The target was DNA primase from Streptomyces, or possibly one domain of it.

Target sequence: MADELVTVPVGVAWDVARLPAAEGWRTVQILQNLGEAGPVLLGPKGVEVMVPVGAAHDWDLPGARVLARAEHVDVPPPRVVAPHTRHRHTWIVPPTGEPAVLTDADALYGAYAAALATGASAR

The starting design, an 86-residue minibinder, had this sequence: NSNLNLSISSIRQLFLELFIMVTDGKPSPFIPEKNKKIIKELYEIYKKEGKEGLRKVLKGVSDDFLDDFVELLEEAAELGIFDLIN

Structure prediction before any mutation:
Amino acid sequence: MADELVTVPVGVAWDVARLPAAEGWRTVQILQNLGEAGPVLLGPKGVEVMVPVGAAHDWDLPGARVLARAEHVDVPPPRVVAPHTRHRHTWIVPPTGEPAVLTDADALYGAYAAALATGASAR
Amino acid sequence: NSNLNLSISSIRQLFLELFIMVTDGKPSPFIPEKNKKIIKELYEIYKKEGKEGLRKVLKGVSDDFLDDFVELLEEAAELGIFDLIN
């Protein structure tokens, strides 16, 4: 049976910032505490945060990558919310609404920078 | 092992913490040391008593969730993650 994962092109509805899972999880906590988190996926390649197209153009923080427009991401149905998973994919923050409200790229950059600083201090 | 008394919310959090470590292939500094030790202990219970031993500790979870938990524990072991947890 065809599975529930859908392959979606980057750069059409949203762009994607991919973070290491540990720092990404912390980043999402920061964004949620500020009421600023849009859709966030946890998968085999890390934490993937959906941002407005073209918004994350100058990212140079270690470990993070803004996916190129030739790339695709696999997403589960919105109902597959952590801790429920499908093929190692789960929404930490599911897309809601039409259109979904995305994470502001500058907010994401700041939250990730803060997560990196906290992780360095914890070591 | 019979001394682990985990709420459903704790079990869900441990699952996600394990998922994070497997995804990165290493322990996370953002996961409390107590939780990493509990996850390692769950793997030890699985090794000694199999899935049924783990089911007795992870009370109130579905069979599918238990299977997913087992898969992540086995992968974490294969990745050497538990060798990095005291």

The site on the target combined helical residues, including Ala21, Ala22, Trp25, Arg26 and Thr118, with strand residues around Leu42 and Thr90 and loops bearing Pro44, Pro83, Thr85 and Arg88. The binder met it with its first helix, the following loop and its fourth helix. All structures and changes in binding described here were computed, and none was measured. Each design mutated the template, the best binder so far, and was compared with it.

The first design changed isoleucine 20 to tyrosine and serine 28 to leucine, and the predicted effect was strongly negative. The binder's Ile20 had rested against target Ala21, Ala22 and Trp25, where a ring may have been too bulky. The new complex could not be modelled reliably, leaving that explanation uncertain.

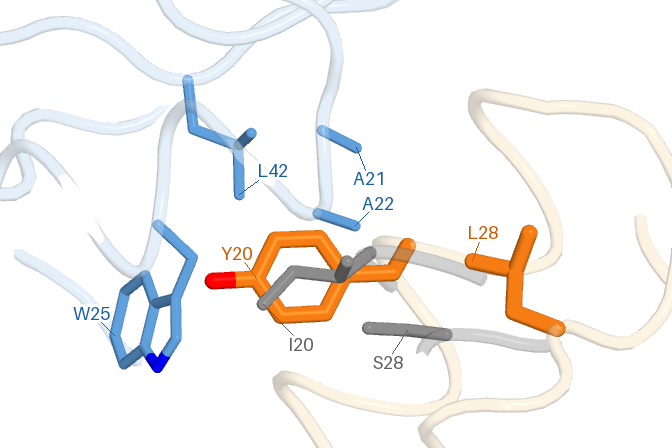
Isoleucine 20 to tyrosine and serine 28 to leucine are shown near target Ala21, Ala22 and Trp25, with old side chains gray, new ones orange and target residues blue. Only one of the repeated predictions is pictured each time, with dashes for its possible hydrogen bonds; the description keeps to bonds found in a majority of the models.

Mutating phenylalanine 19 to glutamine and proline 29 to alanine was expected to hurt. The binder's Phe19, in the first helix, had lain against target Leu42, Thr85 and Arg88. Glutamine kept Leu42 and hydrogen-bonded to Thr90 and the Arg88 backbone, apparently a poor exchange for the ring's packing. Binder Ala29 only grazed the target.

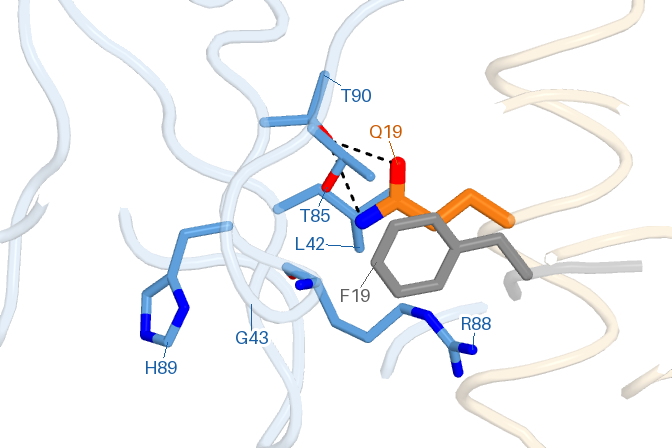
Phenylalanine 19 to glutamine is shown with target Leu42, Arg88 and Thr90.

With phenylalanine 15 to leucine and phenylalanine 30 to arginine, the predicted effect was sharply negative. Binder Leu15 kept target Pro83 but lost Thr85. In the binder's loop, Arg30 formed a salt bridge with target Glu23, but gave up Thr118 and Gly119 and approached the similarly charged Arg26.

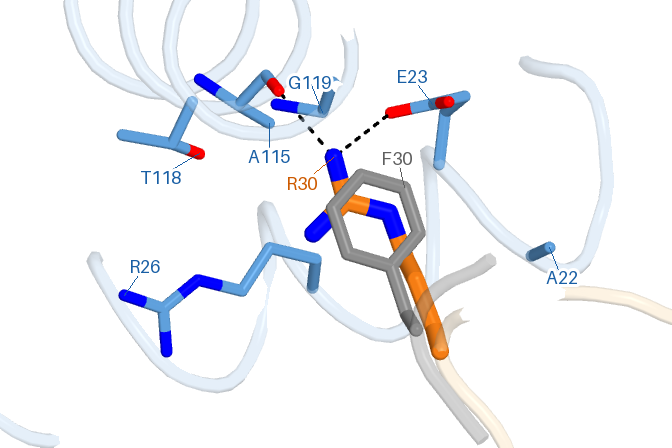
Phenylalanine 30 to arginine is shown with target Glu23, Arg26 and Thr118.

Isoleucine 20 to valine with threonine 23 to methionine was expected to hurt considerably. Binder Val20 lost target Ala22, while Met23 extended to target Gly43 and Gly46. The binder's neighbouring Asp24 lost its hydrogen bond to the target's Ala21 backbone, suggesting a local shift.

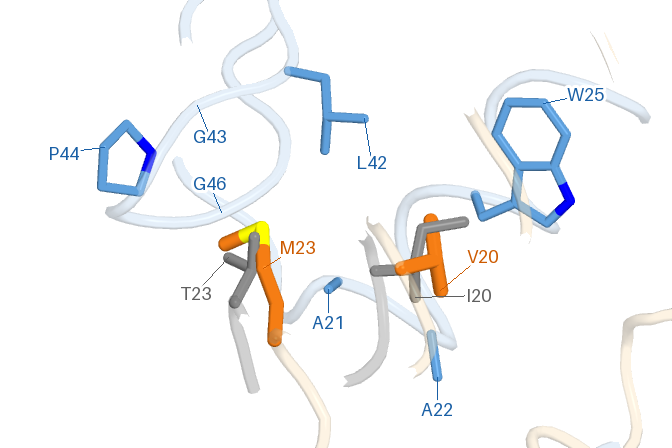
Threonine 23 to methionine and isoleucine 20 to valine are shown with target Ala21, Trp25 and Pro44.

The next design combined phenylalanine 19 to arginine with phenylalanine 30 to glutamate, for a large negative predicted effect. Binder Arg19 hydrogen-bonded to the target much as glutamine had, and Glu30 paired with target Arg26 but left Thr118 and Gly119. The polar contacts seemingly did not compensate for the lost nonpolar surface.

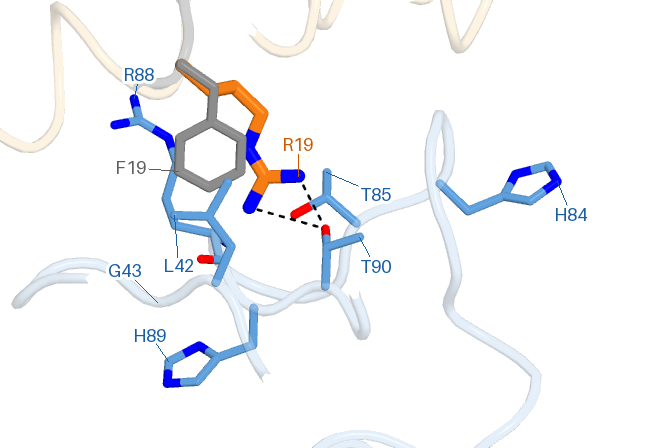
Phenylalanine 19 to arginine is shown with target Leu42, Arg88 and Thr90.

Changing isoleucine 20 to tryptophan and leucine 72 to aspartate was expected to hurt badly. No dependable binding arrangement emerged. Crowding at binder position 20 was again plausible, although Leu72, in the binder's fourth helix, had also been packing against target Arg88.

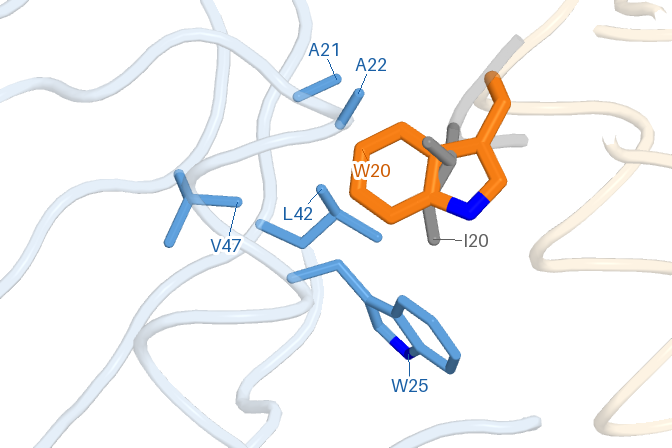
Isoleucine 20 to tryptophan is shown with target Ala21, Ala22 and Trp25.

For proline 29 to glutamate and phenylalanine 30 to valine, the predicted effect was negative. Binder Glu29 merely brushed the target. Val30 touched target Ala22, Trp25 and Arg26, but appeared too short to span across to Thr118 and Gly119.

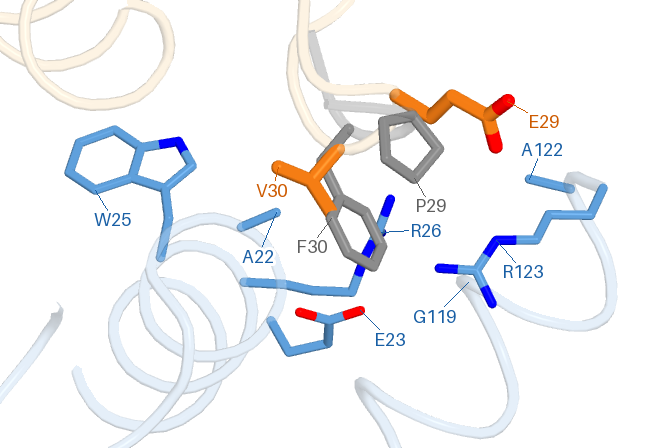
Phenylalanine 30 to valine and proline 29 to glutamate are shown with target Ala22, Arg26 and Ala122.

Isoleucine 20 to valine, now with aspartate 24 to threonine, was expected to hurt substantially. Binder Val20 again lost target Ala22. The binder's Asp24 had accepted hydrogen bonds from the backbone of target Ala21 and Ala22, as carboxylates often do at the start of a helix, and threonine did not reproduce them.

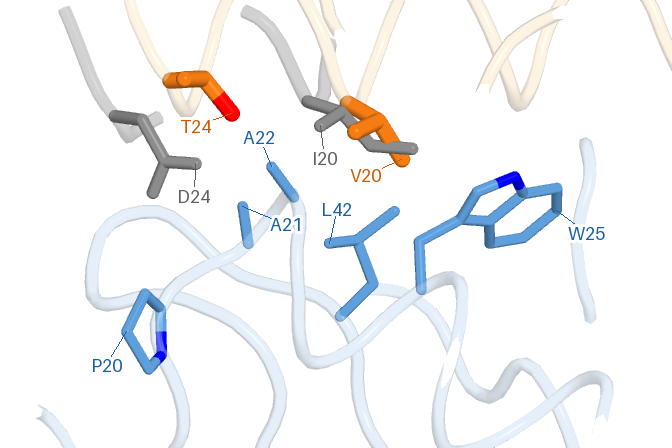
Isoleucine 20 to valine and aspartate 24 to threonine are shown with target Ala21, Ala22 and Trp25.

A strongly negative effect was predicted for phenylalanine 19 to serine with serine 28 to threonine. Binder Ser19 scarcely reached target Leu42, probably leaving the ring's space unfilled. Binder Thr28 settled against target Ala22, but Ile20 lost its hold on both Ala21 and Ala22.

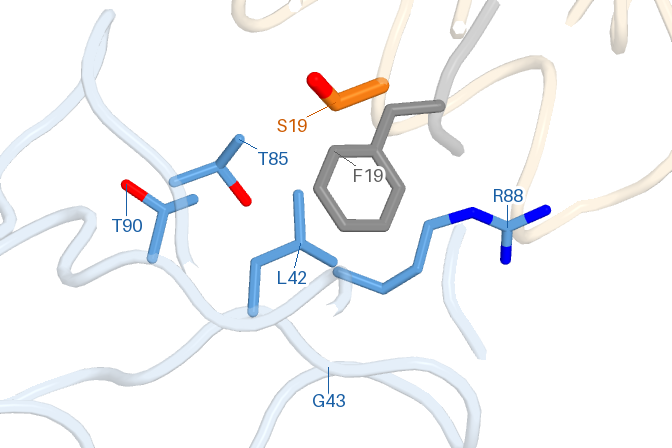
Phenylalanine 19 to serine is shown with target Leu42, Thr85 and Arg88.

Mutating phenylalanine 19 to tryptophan and glutamate 75 to histidine was expected to hurt greatly. The binder could not be placed with confidence. The larger ring may not have fitted, and the design also removed the acid through which binder Glu75 had formed a salt bridge with target Arg88.

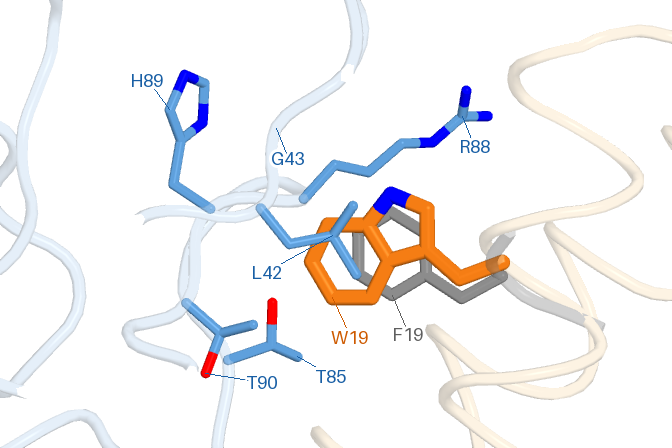
Phenylalanine 19 to tryptophan is shown with target Leu42, Thr85 and Arg88.

Phenylalanine 19 to lysine together with phenylalanine 30 to tyrosine had a markedly negative predicted effect. Binder Tyr30 retained the old contacts and added hydrogen bonds to the backbone of target Ala115 and Gly119. Lys19 traded packing on target Thr85 and Arg88 for hydrogen bonds and seemed the likelier cause, though it was not tested alone.

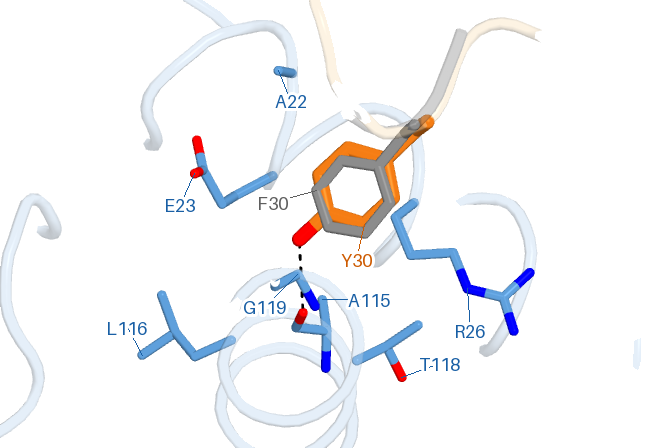
Phenylalanine 30 to tyrosine is shown with target Ala115, Thr118 and Gly119.

Changing phenylalanine 30 to leucine and lysine 34 to glutamate was expected to help. Binder Leu30 lost target Arg26 but still spanned Ala22, Glu23, Thr118 and Gly119 without introducing a polar group, and binder Pro29 gained target Ala122. Position 34, in the binder's second helix, had no lasting target contact before or after, so the contacts did not fully explain the gain. This design became the template.

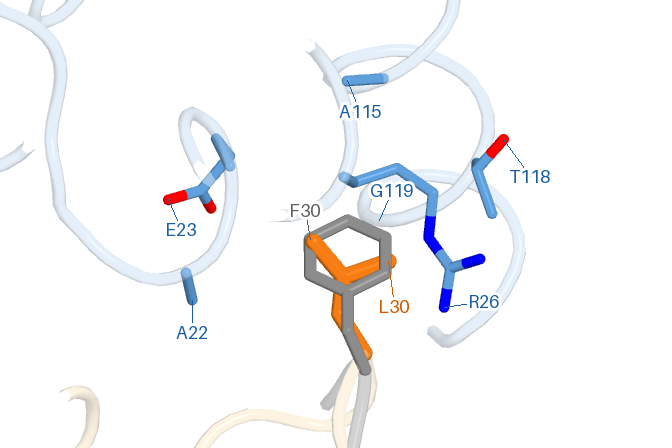
Phenylalanine 30 to leucine is shown with target Ala22, Glu23, Thr118 and Gly119.

On this template, phenylalanine 19 to leucine with aspartate 24 to asparagine gave a large negative predicted effect. Binder Leu19 reached only target Leu42, suggesting that hydrophobicity alone could not replace the ring. Asn24, although shaped like aspartate, lost the hydrogen bonds to the target backbone.

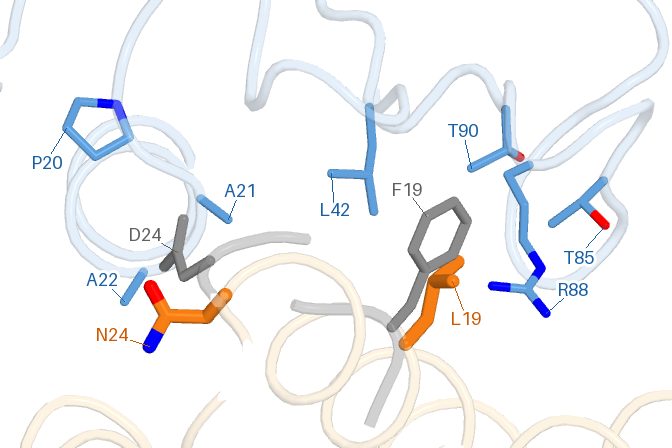
Phenylalanine 19 to leucine and aspartate 24 to asparagine are shown with target Ala21, Ala22 and Leu42.

Glutamine 13 to leucine and leucine 16 to glycine were together expected to hurt severely. Binder position 13 remained at the fringe of target Trp25. Gly16 gave up the leucine's packing on target Trp25 and Ala82, and may also have destabilized the binder's first helix.

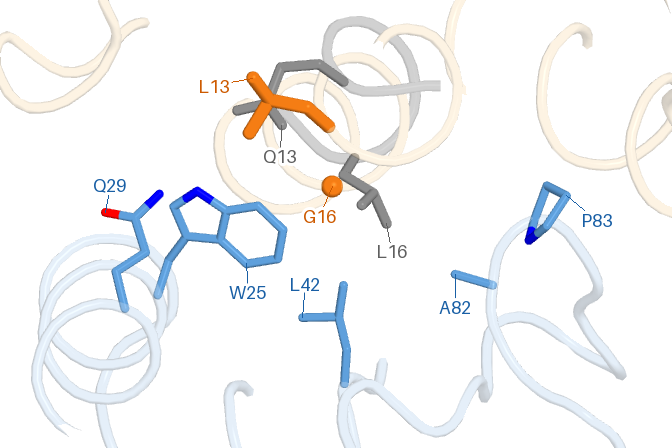
Leucine 16 to glycine and glutamine 13 to leucine are shown with target Trp25 and Ala82.

For threonine 23 to valine, proline 29 to leucine and glutamate 75 to alanine, the predicted effect was strongly negative. Binder Val23 and Leu29 added contacts with target Gly43 and Arg123, respectively. However, target Arg88 lost both its salt bridge to binder Glu75 and its packing with Leu72, which may have outweighed those additions.

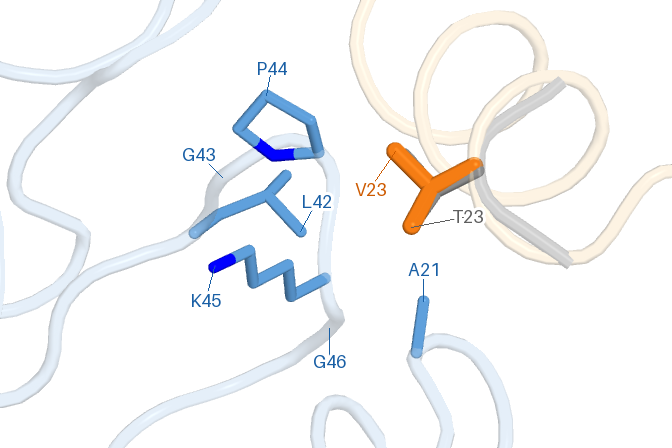
Threonine 23 to valine is shown with target Ala21, Gly43 and Pro44.

The predicted effect of glycine 25 to lysine with phenylalanine 65 to aspartate was positive. In the binder's fourth helix, Asp65 kept the phenylalanine's contact with target Pro83 and both packed against and hydrogen-bonded to His84, suggesting that this loop suited a polar partner. Binder Glu17 also gained a hydrogen bond to target Trp25. The binder's position 25 stayed clear of the target, although an indirect contribution remained possible. Both mutations passed into the template.

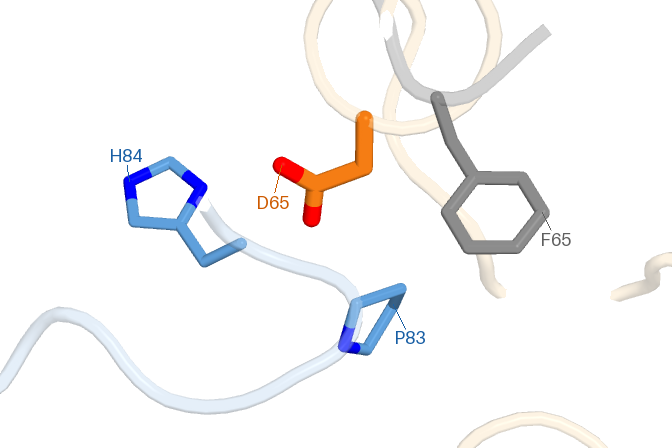
Phenylalanine 65 to aspartate is shown with target Pro83 and His84.

Combining isoleucine 20 to valine, threonine 23 to leucine and aspartate 68 to glutamate was expected to help. Binder Leu23 added target Leu42 to its contacts with Ala21 and Pro44, and the longer Glu68 packed against target Thr85 while preserving a hydrogen bond to it. Binder Val20 this time kept all the isoleucine's contacts, including target Ala22, so its effect probably depended on its neighbours. The gain came even though binder Asp24 lost target Ala21 and Phe19 lost Thr85. All three mutations were retained.

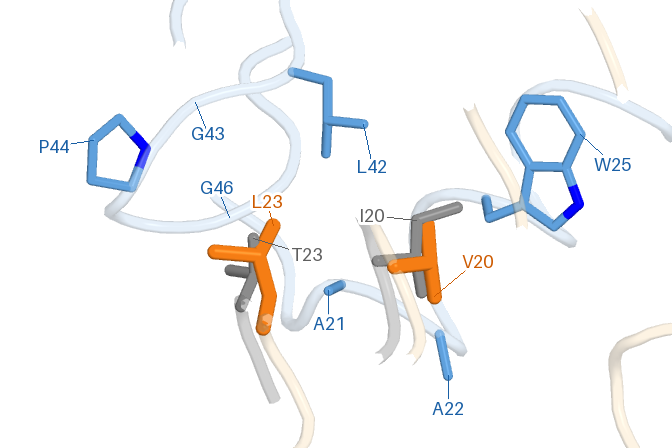
Isoleucine 20 to valine and threonine 23 to leucine are shown with target Ala21, Trp25, Leu42 and Pro44.

That design was the best overall, with a confidently modelled interface and a large positive predicted effect relative to the start. Its sequence was: NSNLNLSISSIRQLFLELFVMVLDKKPSPLIPEENKKIIKELYEIYKKEGKEGLRKVLKGVSDDDLDEFVELLEEAAELGIFDLIN

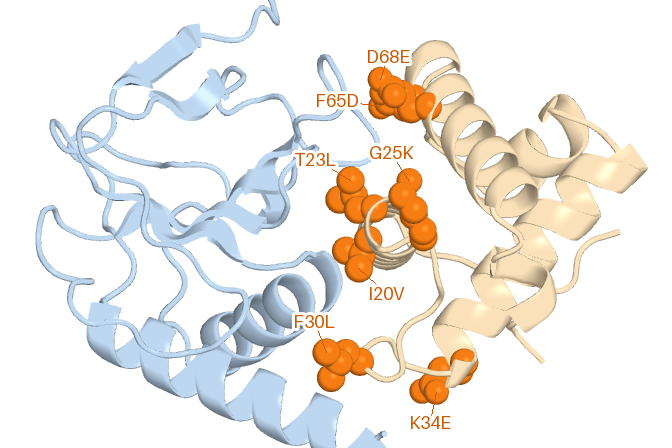
The final complex is shown with the target pale blue, the binder pale orange and the side chains that differ from the start as orange spheres.

Although no mutation was tested alone, the predictions favored a closely fitted nonpolar face on the binder's first helix. Phe19 lay against target Leu42, Arg88 and Thr90, and every design replacing it fared worse. Binder Phe15 and Leu16 covered the target from Pro83 to Trp25, while Val20 and Leu23 supplied aliphatic packing around target Ala21 and Leu42. In the binder's loop, leucine at position 30 was favored for spanning target Ala22 and Thr118.

Around this core, the predictions favored acidic binder residues: Glu17 at target Trp25, Asp65 at His84, Glu68 at Thr85, and Glu71 and Glu75 at Arg88. They disfavored designs with large rings at binder position 20, glycine at 16, or charge or a short side chain at 30. Designs replacing binder Glu75 or Asp24 were also disfavored, although Asp24 was no longer a steady contact in the final complex.